Biochemist: The target is a DUF1249 domain-containing protein from Gammaproteobacteria: MDLANPKTLLRLGRPESFSGLMNLVDENYQRFQRLAPDYPLPFDTAVSRSESDFDLYLTVLERCRYTTTVHLTYRFSAGENTWRADPDVTLRLYHDAGVAEVVDSCRSRCDFLQDIDPQVGGWLQRQHARNLMVYKWLGYLLQHGHGFAMAARPRT

The starting design, our first parent, is an 89-residue minibinder: MSRKFAEEFYVYVQILLSIVRNAGGEDYDEFISRIMKELKEANRKHDSLREIAEEFLEIVKEVVEEYPDNDDLRKFLKKFKKWLEENED

Co-folded model of the target and the binder:
């Protein structure tokens, strides 16, 4: 079976607004909860298998009292005993707010310097596009029967 | 409200989160999560971005009270308040 690159299944949206972004991150949290409904997540890593899609890998990168950061990806072979994560999505979940937003990595905590100039445009637009891609991808994953519900745990 | 206003407001939100992350120590996670929750609630309550930004100003005042020794937060409050006044239309 030829491995289709899942990036071709996603379209980047262009129009954005502040309220539109807030709605997207709200919907992404709800879609992620359908994908992984247990809180706190009962595993550090997990794989979801689907009859109609590639294996989906979830890794918990950080657990804090009020937030959780996860990595969600397909994996494709990149040579001997190596793999390529694609799409390579990192989400920060804000449990009290019910928000899931795309972040660059755990290091992204340090990427926003205090001296960012608000007149340098495009920040809202870029974040909207990334969260729109994830919104569509999570919907696709759910449609193809992906999930990380505890019933798939090996001890049962 | 203009696209320029929305883009600049979003950057101010990100600057606040960055200052809190740098100041927050062990409890930055709680504070950032609370800021996101309050911002989401403001977005649901108000039909205009102006009103959302005015509620964000109240959130900033609360953050300044929580970190009274942080000069960056006080400077941020002053700058954001001035920006909000100058962009009222």
């Amino acid at each position: 079976m030829d491995l289709a690159n899942p990036k071709t299944l996603l379209r980047l949206g262009r129009p954005e607004s502040f309220s539109g972004l807030m709605n997207l991150v709200d919907e992404n949290y709800q879609r992620f909860q359908r994908l992984a409904p247990d809180y706190p997540l009962p595993f550090d890593t997990a794989v979801s298998r689907s009859e109609s899609d590639f294996d989906l890998y979830l890794t918990v990168l950080e657990r804090c009292r009020y937030t959780t950061t996860v990595h969600l990806t397909y994996r494709f072979s990149a040579g001997e005993n190596t793999w390529r994560a694609d799409p390579d999505v990192t989400l920060r979940l804000y449990h009290d707010a019910g928000v899931a937003e795309v972040v660059d990595s755990c290091r992204s905590r340090c990427d926003f310097l205090q001296d960012i100039d608000p007149q340098v445009g495009g920040w809202l637009q870029r974040q909207h596009a990334r969260n729109l891609m994830v919104y569509k991808w999570l919907g696709y994953l759910l449609q193809h029967g992906h999930g990380f519900a505890m019933a798939a745990r090996p001890r049962t | 409200m203009s696209r320029k206003f929305a883009e600049e407001f979003y950057v101010y939100v990100q600057i606040l989160l960055s200052i809190v992350r740098n100041a927050g120590g062990e409890d930055y996670d709680e504070f950032i999560s609370r800021i996101m929750k309050e911002l989401k609630e403001a977005n649901r309550k108000h039909d205009s971005l102006r009103e959302i930004a005015e509620e964000f100003l109240e959130i900033v005042k609360e953050v300044v009270e929580e970190y009274p020794d942080n000069d960056d937060l006080r400077k941020f409050l002053k700058k954001f308040k001035k920006w909000l006044e100058e962009n009222e239309d």

Where does it sit?

Structural biologist: Its helix 1 lies against the target's F18, W123 and the loop around P118, while helix 2 crosses the target's Y66, Y94 and D96. All structures and binding effects here are predictions, not experimental findings.

Biochemist: The binder's Q14 has no steady partner, while M36 rests on the target's Y94 and V99. Would Q14→N with M36→W outcompete the parent?

Structural biologist: No, it is predicted to lose badly, with no reliable binding pose. Tryptophan may be too bulky for the methionine's space, though either substitution could be responsible.

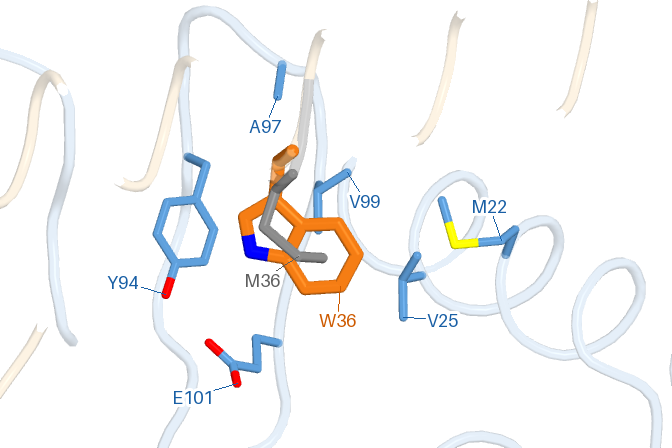
M36→W near the target's Y94 and V99, with the old side chain gray, the new one orange and target residues blue. Throughout, dashed lines are the polar contacts of just the one model drawn; some don't hold up in repeat predictions, and the text doesn't count them.

Biochemist: I32 in helix 2 touches the target's Y94, and L49 in helix 3 its F18. Should I32→E with L49→P be avoided?

Structural biologist: Yes, predicted binding drops, and the placement becomes uncertain. Burying a charge and putting proline in a helix could both be costly.

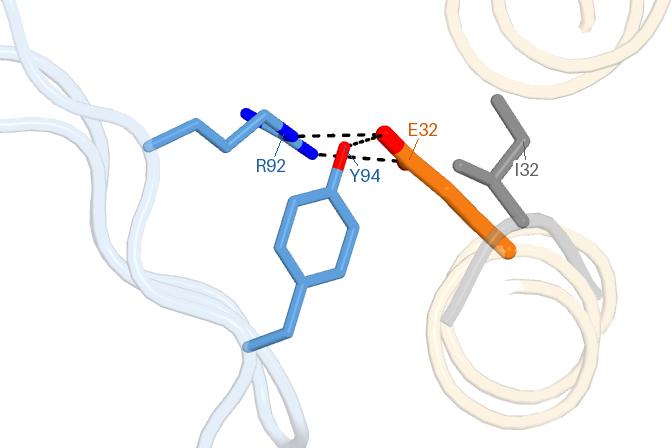
I32→E beside the target's R92 and Y94.

Biochemist: Does L49→V alone, at that contact with the target's F18, make a weaker binder?

Structural biologist: Yes, weaker in the model, again without a dependable pose. Valine is shorter and less suited to helices, so reach or helix stability may suffer.

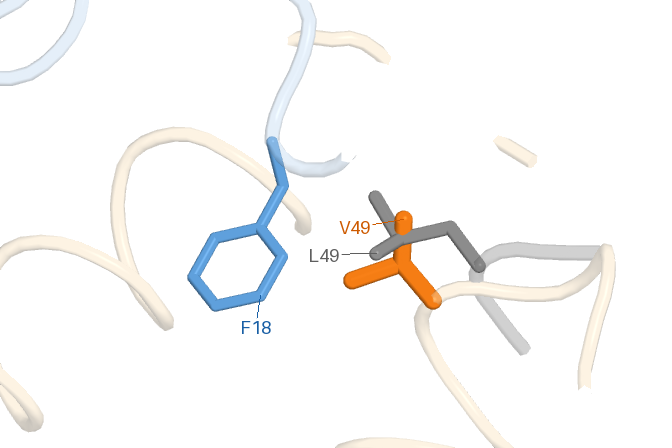
L49→V beside the target's F18.

Biochemist: Y10 in helix 1 nestles among the target's F18, L21, W123, L124 and Q127. Would Y10→R, with Q14→E a turn away, beat the parent?

Structural biologist: No, it is expected to fall far behind. No clear pose emerges, plausibly because arginine's charge suits that largely hydrophobic patch poorly, although the glutamate may contribute.

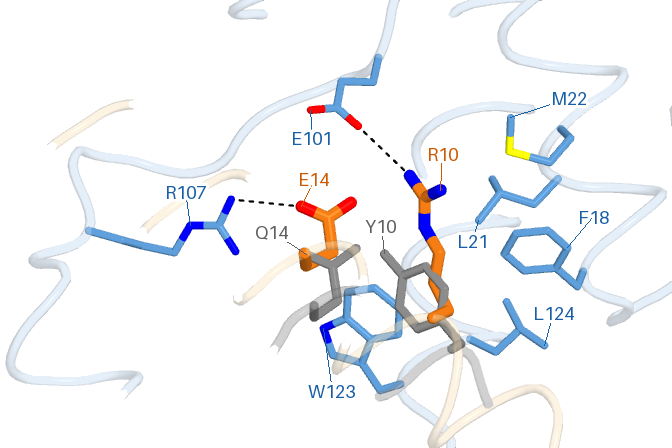
Y10→R and Q14→E with the target's F18, E101, R107 and W123.

Biochemist: In helix 1, V11 contacts the target's I116, P118 and W123, and Y12 shares P118. Should we avoid V11→N with Y12→R?

Structural biologist: Yes, computed binding falls. N11 hydrogen-bonds to the target's backbone at P118 and V120, and R12 still meets P118, but the binder's E8, I19 and D29 lose contacts. The new bonds may not repay burying a polar group.

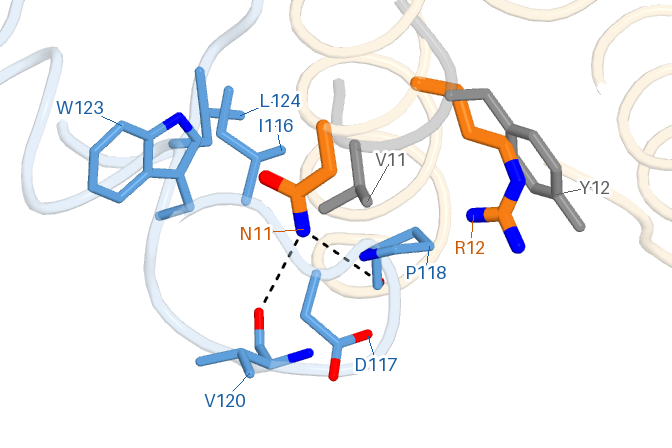
V11→N and Y12→R near the target's I116, P118 and W123.

Biochemist: The binder's E7 hydrogen-bonds to the target's backbone from G122 to Q125, and F9 leans on the target's F18. Does E7→M with F9→N weaken binding?

Structural biologist: Yes, greatly, in the prediction, and no trustworthy pose remains. Methionine cannot replace those bonds and asparagine lacks the ring, so either could explain it.

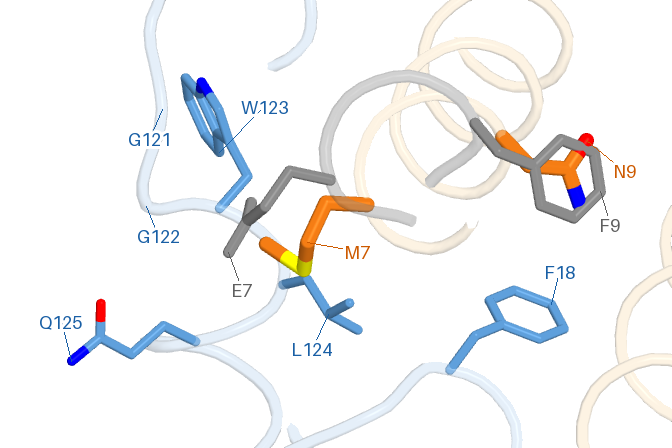
E7→M and F9→N overlaid on the parent's pose, near the target's F18 and G121 to Q125.

Biochemist: Take Y10→R in the hydrophobic patch again, now with E30→V, where helix 2 touches the target's Y66. Would that outcompete the parent?

Structural biologist: No, it is predicted to lose heavily and cannot be placed reliably. Both designs with R10 fare alike, which casts suspicion on arginine without isolating it.

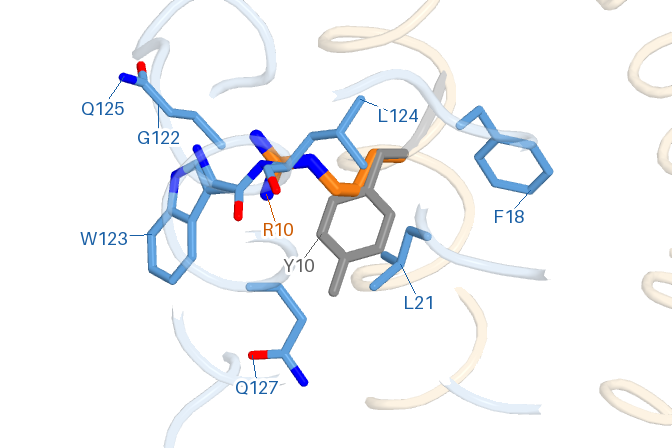
Y10→R overlaid on the parent's pose, among the target's F18, L21, W123 and L124.

Biochemist: S18 in helix 1 grazes the target's F112 to Q114, and K37 in helix 2 lies against its D96 and A97. Should S18→D with K37→R be avoided?

Structural biologist: No, the pair boosts predicted binding and becomes the parent. R37 keeps both contacts and adds a salt bridge to the target's D96, while D18 has no steady partner. The bridge is a plausible cause, but contacts also shift elsewhere, and neither substitution is tested alone.

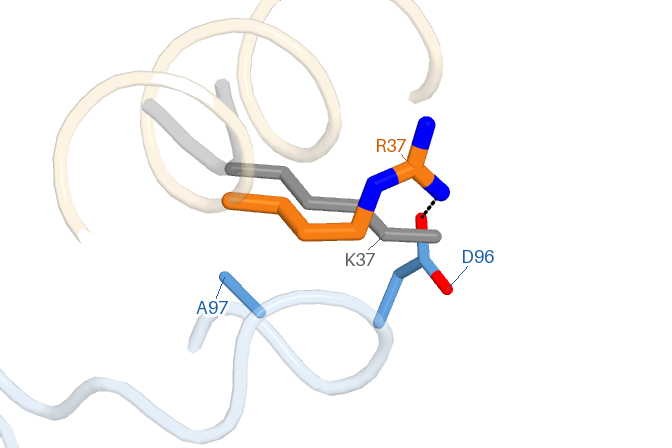
K37→R beside the target's D96 and A97.

Biochemist: E8 in helix 1 touches the target's P118. K79 in helix 4 meets its I116 and hydrogen-bonds to its L113 backbone. Does E8→M with K79→I make a weaker binder?

Structural biologist: Yes, much weaker as modelled. M8 only brushes the target's I116, and I79 touches its L113 without the hydrogen bond. Both changes may loosen the hold on this loop.

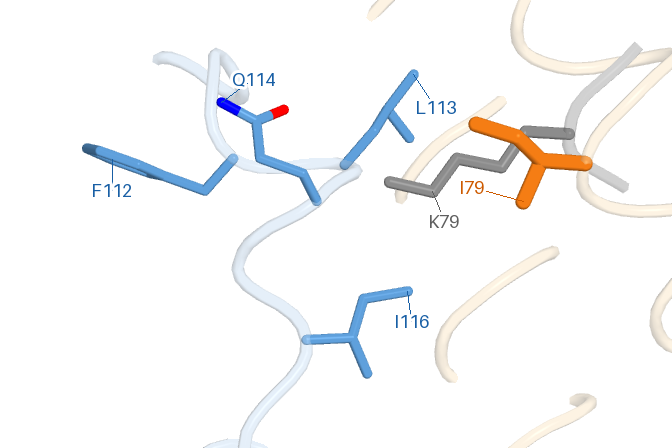
K79→I near the target's L113 and I116.

Biochemist: The binder's E7 now bonds to the target's backbone from W123 to Q125. Would E7→N outcompete the parent?

Structural biologist: Yes, it is predicted to, and it is carried forward. N7 bonds to the target's backbone at V120, G122, W123 and L124 and rests against G121. An amide both donates and accepts hydrogen bonds, which probably suits this junction of loop and helix.

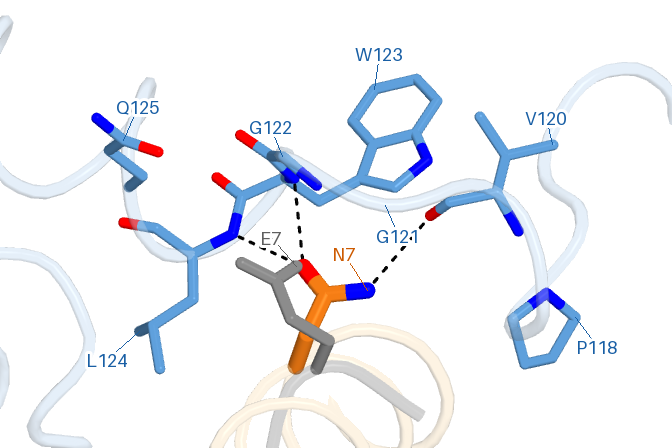
E7→N beside the target's V120 to Q125.

Biochemist: Back to the binder's Y10, against the target's L21, W123, L124 and Q127, and E30, against its Y66. Should Y10→L with E30→Y be avoided?

Structural biologist: Yes, expected binding drops. Both positions keep their partners, but the binder's N7 and N43 each lose a hydrogen bond. Leucine may fill the patch less well, though Y30 could also matter.

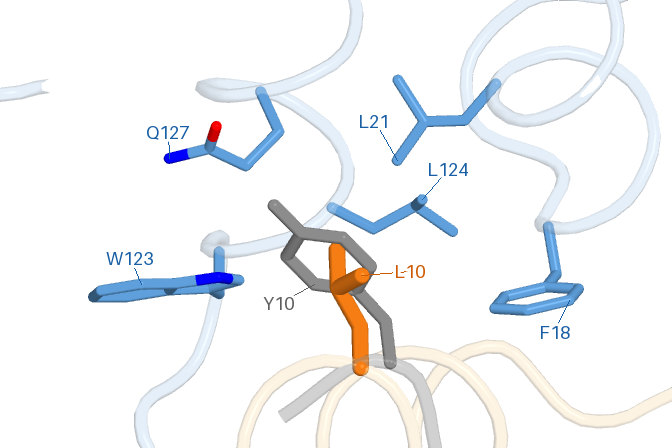
Y10→L among the target's L21, W123, L124 and Q127.

Biochemist: What about V11→L, facing the target's I116, P118 and W123, with E30→H at its Y66? Is that weaker?

Structural biologist: Yes, far weaker by prediction. H30 keeps its partner, but L11 trades the target's I116 and P118 for V120, and the binder's E8 and Y12 also lose P118. The larger side chain may displace that loop, although histidine's share is unknown.

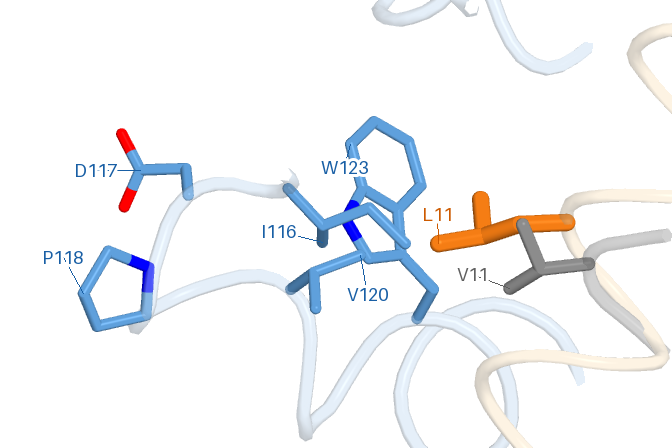
V11→L near the target's I116, P118, V120 and W123.

Biochemist: The binder's D18 skims the target's R109, F112 and L113. Would D18→Y, together with Y10→D in the hydrophobic patch, beat the parent?

Structural biologist: No, it is computed to lose by a wide margin, with no convincing pose. A short, charged aspartate probably fits the patch poorly, and Y18 may add its own cost.

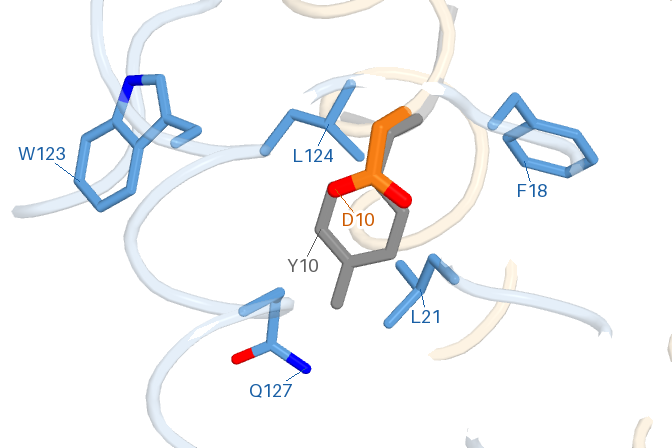
Y10→D among the target's F18, L21, W123 and L124.

Biochemist: E26, in a binder loop, has no stable target contact, and L39 in helix 2 touches the target's F18. Should E26→P with L39→V be avoided?

Structural biologist: No, modelled binding improves, making this the parent. V39 meets the target's F18 and M22, while P26 stays off the interface. The binder's I32 gains the target's T67, and S33 its Y94 and H95 backbone. Valine may let helix 2 settle closer, or proline may stiffen the loop.

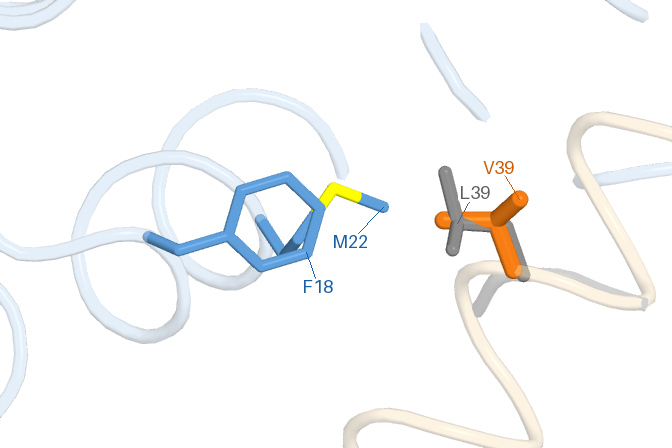
L39→V beside the target's F18 and M22.

Biochemist: In this parent, Q14 hydrogen-bonds to the target's E101 and R107. Does Q14→I weaken binding?

Structural biologist: Not weaker, just about equivalent in the prediction, so the parent stays. I14 only grazes the target's R107 and I116, while the binder's R21 gains a salt bridge to the target's E62. The lost bonds may be worth little, or be compensated.

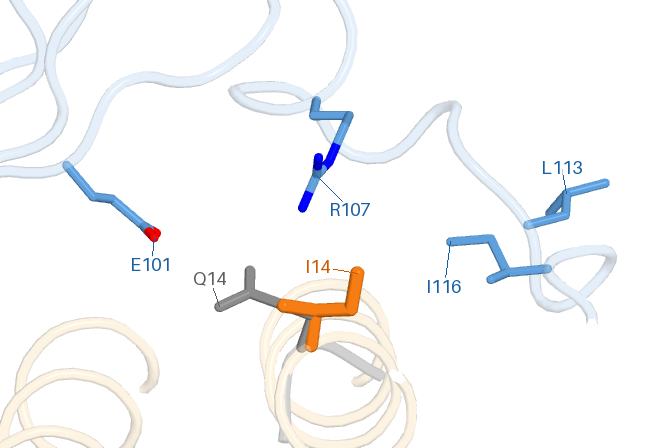
Q14→I near the target's E101, R107 and I116.

Biochemist: The binder's D18 now touches the target's F112 and bonds to its L113 backbone, while I19 meets its Q114. Would D18→S with I19→L outcompete the parent?

Structural biologist: No, it is expected to lose. S18 hardly reaches the target's D111 and L113, and L19 has no steady partner. New salt bridges elsewhere apparently fail to offset the looser loop contact.

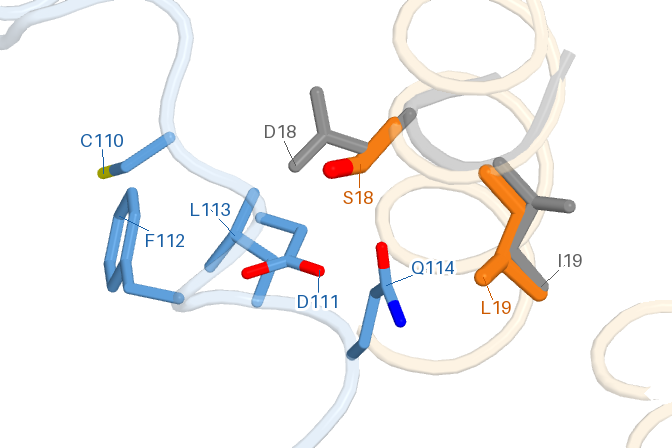
D18→S and I19→L along the target's C110 to Q114.

Biochemist: Which design comes out best overall?

Structural biologist: The one carrying E7→N, S18→D, E26→P, K37→R and L39→V. It has a confidently modelled interface and is predicted to bind far better than the start: MSRKFANEFYVYVQILLDIVRNAGGPDYDEFISRIMREVKEANRKHDSLREIAEEFLEIVKEVVEEYPDNDDLRKFLKKFKKWLEENED

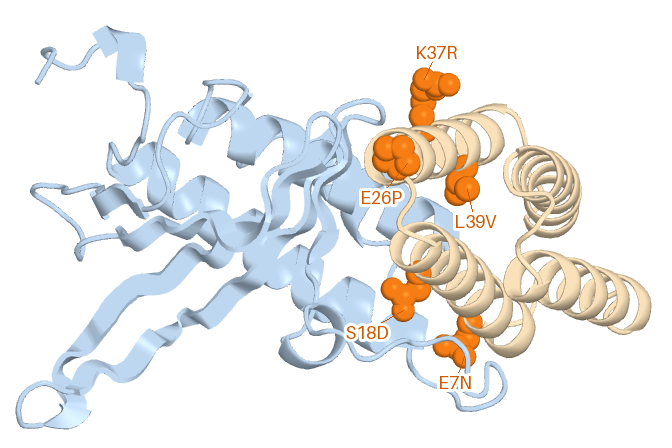
The final complex, with the target pale blue, the binder pale orange and the substituted side chains as orange spheres.

Biochemist: So what does this target want from a binder?

Structural biologist: On helix 1, the predictions favor asparagine at 7 for the target's backbone around G122, tyrosine at 10 for its hydrophobic patch, and compact valine at 11 beside its P118. The binder's D18 and I19 are favored together along the target's F112 to Q114, while position 14 accepts glutamine or isoleucine.

On helix 2, they favor nonpolar I32 and M36 against the target's Y94, arginine at 37 opposite its D96, and valine at 39 by its F18 and M22, with proline in the preceding loop. The binder's F9 and L49 complete the cover over the target's F18.

They disfavor charge at 10 or 32, extra bulk at 11 or 36, a polar residue at 9 or 11, shortening L49, and hydrophobic replacements for the backbone-bonding residues at 7 and 79. Only E7→N, Q14→I and L49→V appear alone, so the other preferences are inferred from paired substitutions.